User: How can a minibinder grip a site where a glycine-rich loop offers mostly bare backbone, next to a helix bearing aromatic and charged side chains? The target is an FMN-binding protein from Actinomycetes.

Target: MTRTVKGSVVQTQFGPVQVQVTLNGNKITTIKALQTPQGGRSSWINKQAVPYLVQQTLTAQSAAIQGVGGATYTTEGWITSLQSALSK

Starting binder: NEKAILKRAAIEVPLIIFEILDTIEFVAKNGASAAPTAIKQFKATVKSIKGVQNRIKDSNSKLGKRLYRILSILLKLAEKLIKELEKKLQ

Predicted starting complex, target first:
Amino acid sequence: MTRTVKGSVVQTQFGPVQVQVTLNGNKITTIKALQTPQGGRSSWINKQAVPYLVQQTLTAQSAAIQGVGGATYTTEGWITSLQSALSK
Amino acid sequence: NEKAILKRAAIEVPLIIFEILDTIEFVAKNGASAAPTAIKQFKATVKSIKGVQNRIKDSNSKLGKRLYRILSILLKLAEKLIKELEKKLQ
Repeated sequence: MTRTVKGSVVQTQFGPVQVQVTLNGNKITTIKALQTPQGGRSSWINKQAVPYLVQQTLTAQSAAIQGVGGATYTTEGWITSLQSALSK
Repeated sequence: NEKAILKRAAIEVPLIIFEILDTIEFVAKNGASAAPTAIKQFKATVKSIKGVQNRIKDSNSKLGKRLYRILSILLKLAEKLIKELEKKLQ
């Protein structure tokens, strides 16, 4: 059955990171960023990085993703929030 | 495959530059107390630079070689910043 789960809010030095996943059974069908660090260059960094994190998550069907170079705090927060969501 | 790898690296290099600038500004705004956090962040950036370099290291294209050279400069900068911050903690 389809369910939507919010991951934990992960605080980083540049702001919060939180994901939301939609699952059908055990399959992740969508993932989106509910929160990413905002302001200045962080907004631009996350705009470029989030599409890669989405693709990596959908391909891996888990939090075991490579991440995006130059978006290390968002990648770490994404992974942690996703692990929280998948544990629920 | 090589085209996609280079396209990704071309996006990641500006991201790395911006992440370094954000970390420098974090230190500037918060002073000496920011040093442990900034060191941790720069070390993560170094790891991500080396990761991108490893993915493009065998490229024969002009773009690949240029991106690799830019990453080498950014790596030296990040490593220098780590050393400077570590000295101030000692």

Reply: The binder's first helix lays nonpolar side chains against the target helix and hydrogen-bonds to the loop, with support from its second helix. All structures and binding outcomes here are predictions, with no measured affinities behind them. Each design is compared with the template, the best binder so far.

User: What does R55F do? In the binder's second helix, Arg55 grazes target Gln66.

Reply: Predicted binding is weaker. Phenylalanine also just grazes Gln66, and binder Ser48 loses contact with target Gly69. An aromatic ring may be poorly suited to this polar edge.

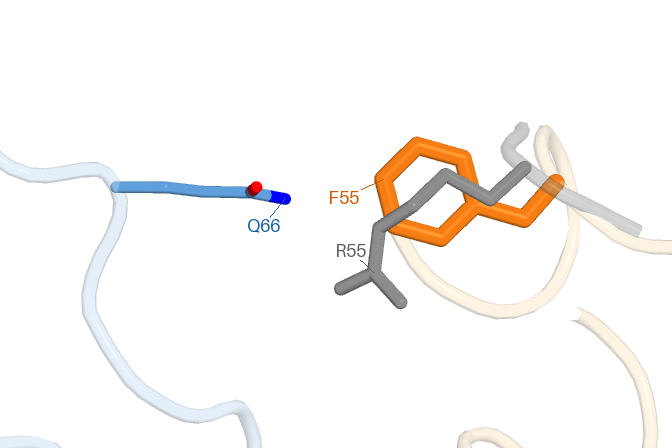
R55F beside target Gln66, with the old side chain gray, the new one orange and target residues blue. These views use one predicted model apiece and draw its polar contacts as dashes; the discussion ignores those that don't recur across predictions.

User: And T37A, where threonine brushes target Gln13?

Reply: The prediction is essentially unchanged, so the template stays. Alanine brushes Gln13 too, suggesting that the hydroxyl contributes little.

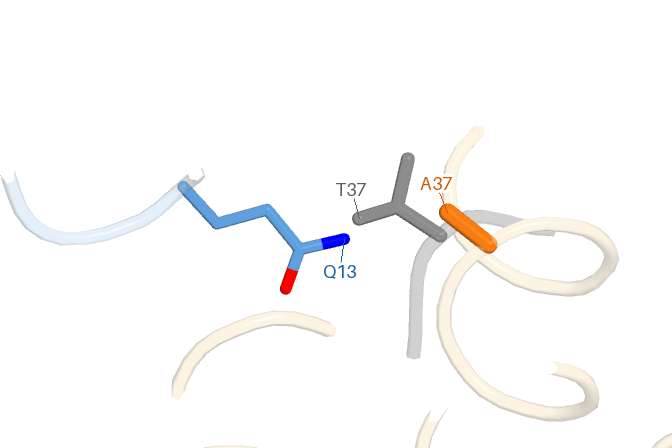
T37A beside target Gln13.

User: In the binder's first helix, Glu19 touches target Gly70 and hydrogen-bonds to the side chain and backbone of Thr72. What about E19S?

Reply: It comes out far behind in the prediction. Serine only skims Gly70 and is probably too short to reach those hydrogen-bond partners.

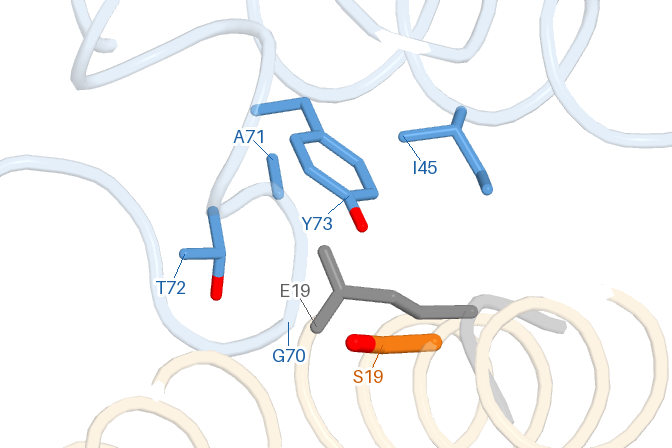
E19S with target Gly70, Ala71 and Thr72.

User: What about L15I? Leucine sits against target Trp44, Ile45, Gln48 and Gly70.

Reply: Predicted binding is stronger, and this becomes the template. Isoleucine keeps those contacts and adds target Ala71. Branching nearer the backbone may better fill the space between helix and loop.

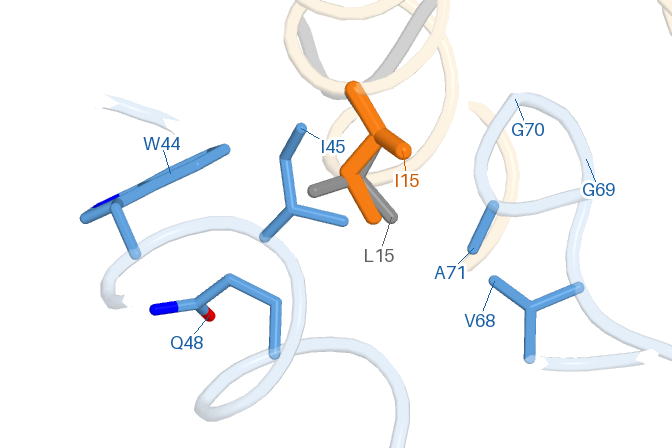
L15I among target Trp44, Ile45, Gln48, Gly70 and Ala71.

User: Suppose E19R and L21A come together, replacing the glutamate bonded to target Thr72 and a leucine touching target Arg41?

Reply: Predicted binding is much weaker. Arginine meets target Phe14 without the Thr72 bonds, while alanine still touches Arg41. Binder Ile15, Ile16 and Asp22 each lose some packing. Either substitution could be responsible.

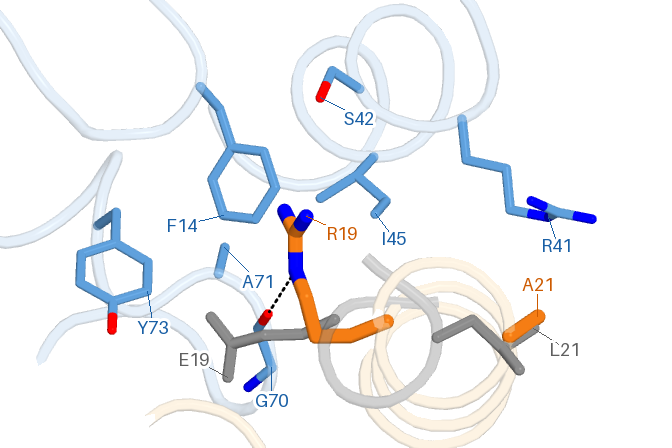
E19R and L21A with target Phe14, Arg41 and Gly70.

User: Binder Arg8 lies against target Tyr52 and hydrogen-bonds to the Gly67 backbone. How does R8W fare?

Reply: It falls far behind in the prediction, with no reliable bound arrangement. The rigid indole may not fit where a flexible chain reaches the loop.

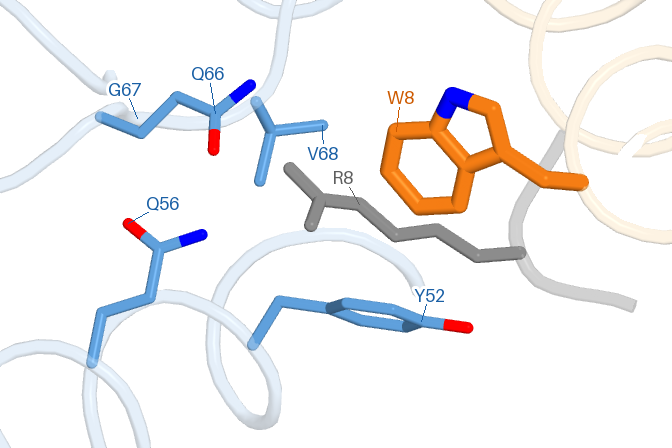
R8W near target Tyr52, Gln66 and Gly67.

User: And R8K, replacing that same arginine?

Reply: This design comes out ahead in the prediction and becomes the template. Lysine keeps the target Tyr52 and Gly67 contacts and hydrogen-bonds to target Gln66, which binder Arg55 now rests against. Its smaller charged tip may sit more easily beside the loop.

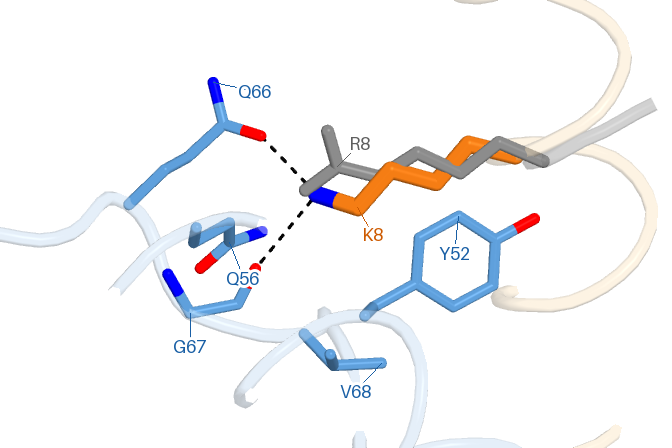
R8K near target Tyr52, Gln66 and Gly67.

User: What about E12F with I15D? Binder Glu12 hydrogen-bonds to the target's Gly69 backbone, and binder Ile15 nestles between the target's helix and loop.

Reply: Predicted binding is far weaker, and no dependable pose emerges. Removing a hydrogen-bond acceptor and burying a charge could both hurt, but their effects cannot be separated.

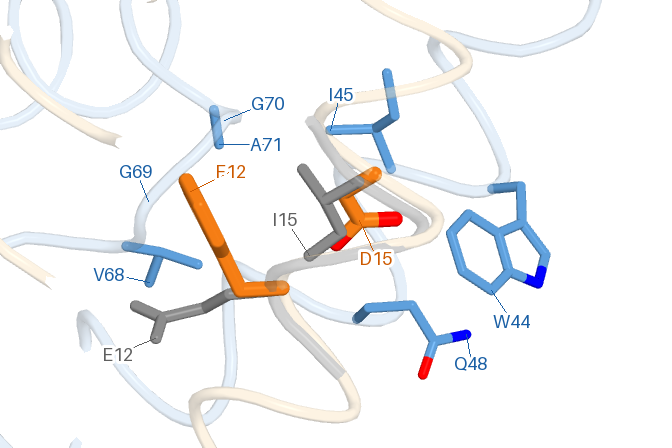
E12F and I15D laid onto the template's pose, with target Trp44, Ile45 and Gly69.

User: How about P14L with A44G? The proline touches target Trp44, and the alanine touches target Thr72.

Reply: The pair lands far behind in the prediction. Leucine still meets Trp44, but glycine hardly reaches Thr72, and binder Gln41 loses its hydrogen bond there. Either substitution might shift how the helices sit.

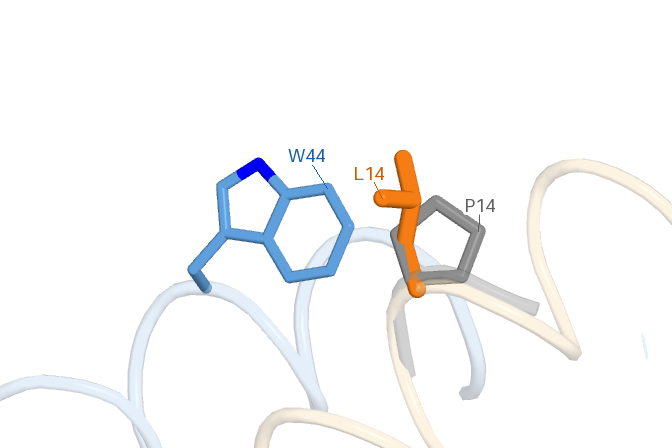
P14L beside target Trp44.

User: Binder Phe18 covers target Arg41, Trp44 and Ile45, while binder Glu25 forms a salt bridge with that arginine. What do F18G and E25K do?

Reply: They make predicted binding much weaker. Glycine scarcely reaches Arg41, and lysine finds no lasting partner. Lost aromatic packing and a reversed charge are both plausible causes.

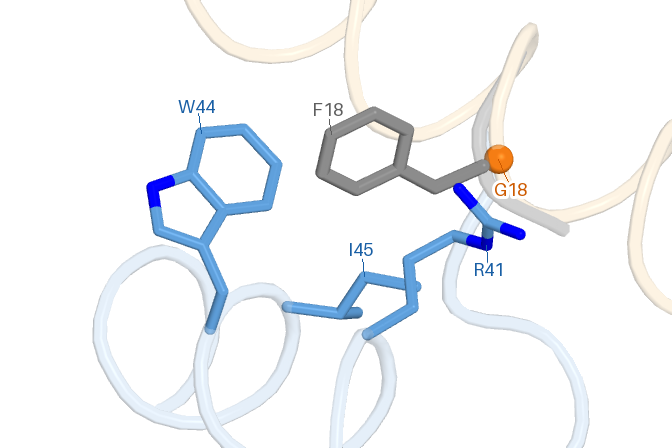
F18G with target Arg41, Trp44 and Ile45.

User: What about E12T alone, at the glutamate bonded to target Gly69?

Reply: Predicted binding is much weaker. Threonine touches Gly69 without the hydrogen bond, and binder Lys8 loses its bonds to target Gln66 and Gly67. Glutamate's reach seems to help secure this whole stretch of loop.

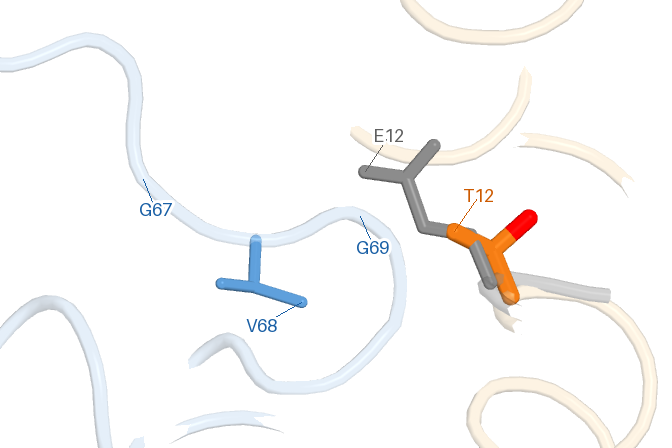
E12T beside target Gly67, Val68 and Gly69.

User: And I16L, where isoleucine rests on target Gly69 and Gly70?

Reply: It comes out far behind in the prediction. Leucine touches both glycines, but target Thr72 loses packing from binder Glu19 and its bond to binder Gln41. Against bare backbone, a change in branching may be enough to displace neighbors.

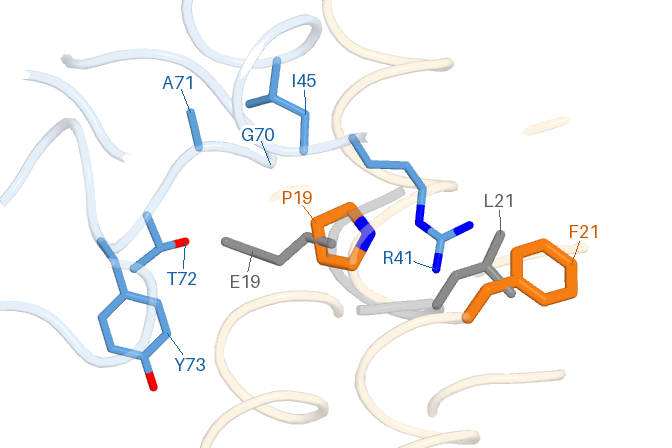
I16L against target Gly69 and Gly70.

User: What happens with E19Q and T45V? The glutamate bonds to target Thr72, which the binder's threonine only grazes.

Reply: Predicted binding is weaker. Glutamine keeps target Gly70 but loses the Thr72 bonds, and valine makes no stable contact. Those bonds may need a carboxylate, though the paired substitution leaves that uncertain.

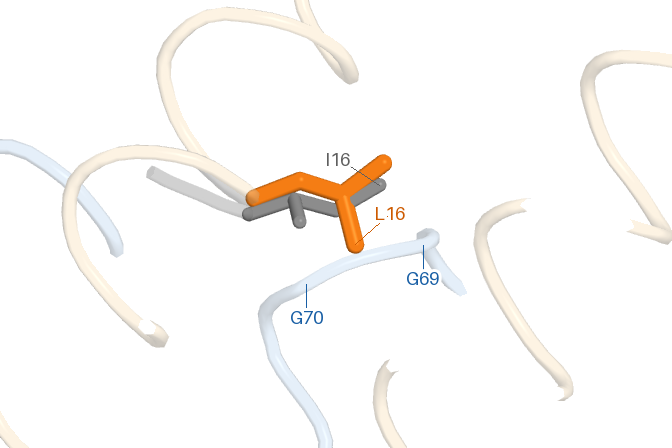
E19Q and T45V near target Gly70, Thr72 and Tyr73.

User: And E19R with F26L? Binder Glu19 still holds target Thr72, while binder Phe26 has no persistent target contact in this template.

Reply: Predicted binding is stronger, and both substitutions join the template. Arginine trades Thr72 for packing against target Phe14 and Ile45 and a hydrogen bond to Ser42. Binder Ser48 now bonds to Thr72, while Leu26 of the binder stays unengaged. These new contacts may repay the loss of glutamate. The earlier E19R design lacks the Ser42 bond, but differs in both partner substitution and template, so arginine alone cannot take the credit.

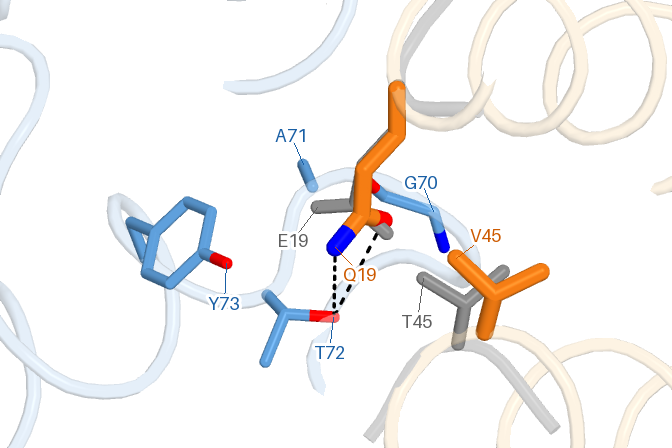
E19Q and T45V near target Gly70, Thr72 and Tyr73.



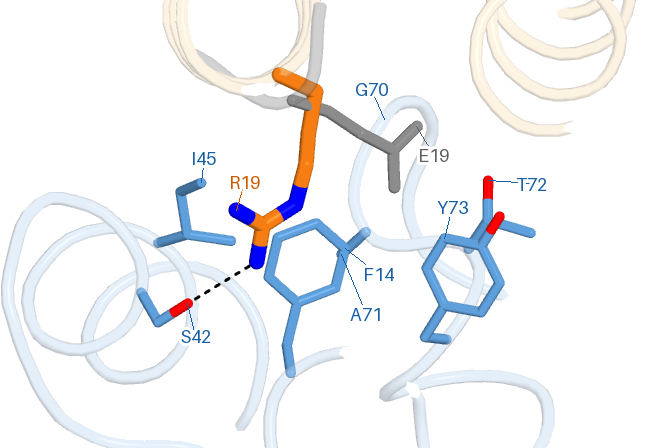
E19R with target Phe14, Ser42, Ile45 and Thr72.

User: What about I11F, where isoleucine touches target Gln48?

Reply: The design falls far behind in the prediction. Phenylalanine keeps Gln48 and adds target Tyr52, but binder Pro14 leaves target Trp44, and binder Asp22 loses its salt bridge to target Arg41. The larger ring may lever the helix out of position.

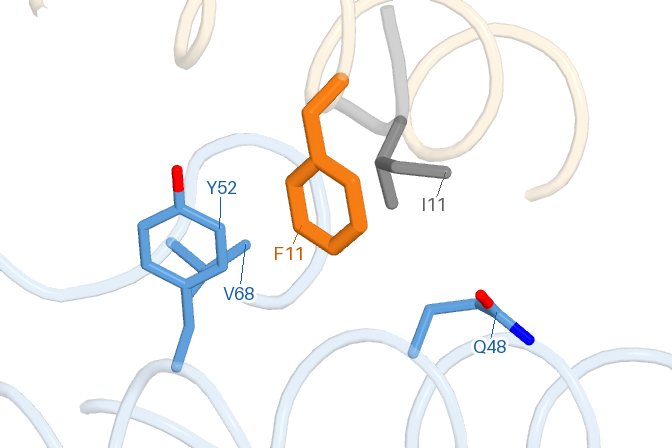
I11F near target Gln48, Tyr52 and Val68.

User: And P14A, at the proline against target Trp44?

Reply: It comes out about level in the prediction and is not carried forward. Alanine also touches Trp44, so the proline ring appears dispensable.

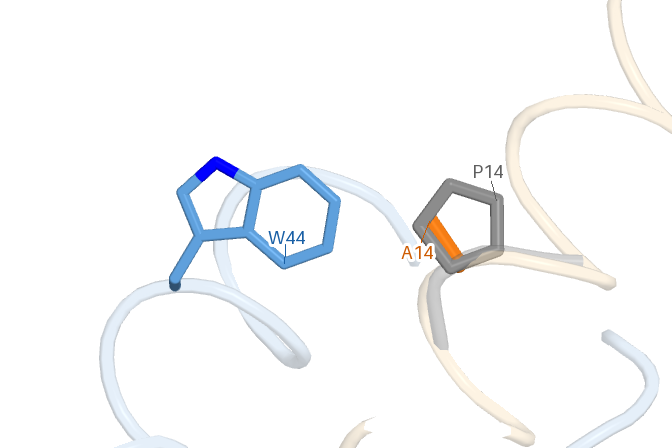
P14A beside target Trp44.

User: Which design is best overall, and what does this target want?

Reply: The best carries R8K, L15I, E19R and F26L, with a confidently modelled interface and much stronger predicted binding than the start.

Final binder: NEKAILKKAAIEVPIIIFRILDTIELVAKNGASAAPTAIKQFKATVKSIKGVQNRIKDSNSKLGKRLYRILSILLKLAEKLIKELEKKLQ

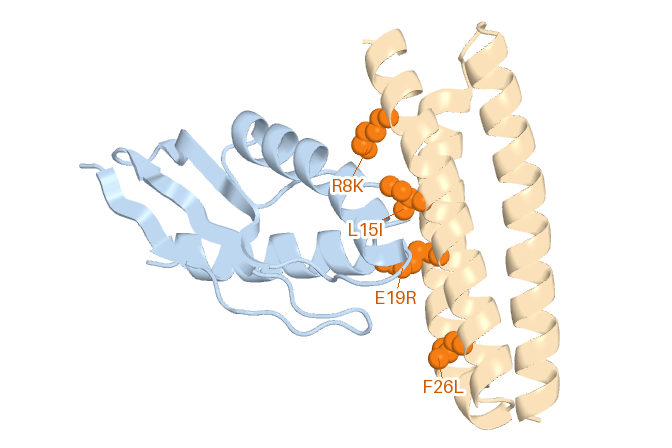
The final complex, with the target pale blue, the binder pale orange and substituted side chains as orange spheres.

Along the target's loop, the predictions favor binder Lys8 and Glu12 for backbone hydrogen bonds, and isoleucine at positions 15 and 16 for close packing. Around target Arg41, they favor keeping the binder's aromatic Phe18 and acidic Asp22 and Glu25. Binder position 19 seems to need a long side chain that finds a hydrogen-bond partner: glutamate with target Thr72 or, in the right setting, arginine with target Ser42. Proline or alanine serves at position 14. The predictions argue against bulky aromatics at positions 8 and 11, short side chains at 12 and 19, and treating leucine and isoleucine as interchangeable.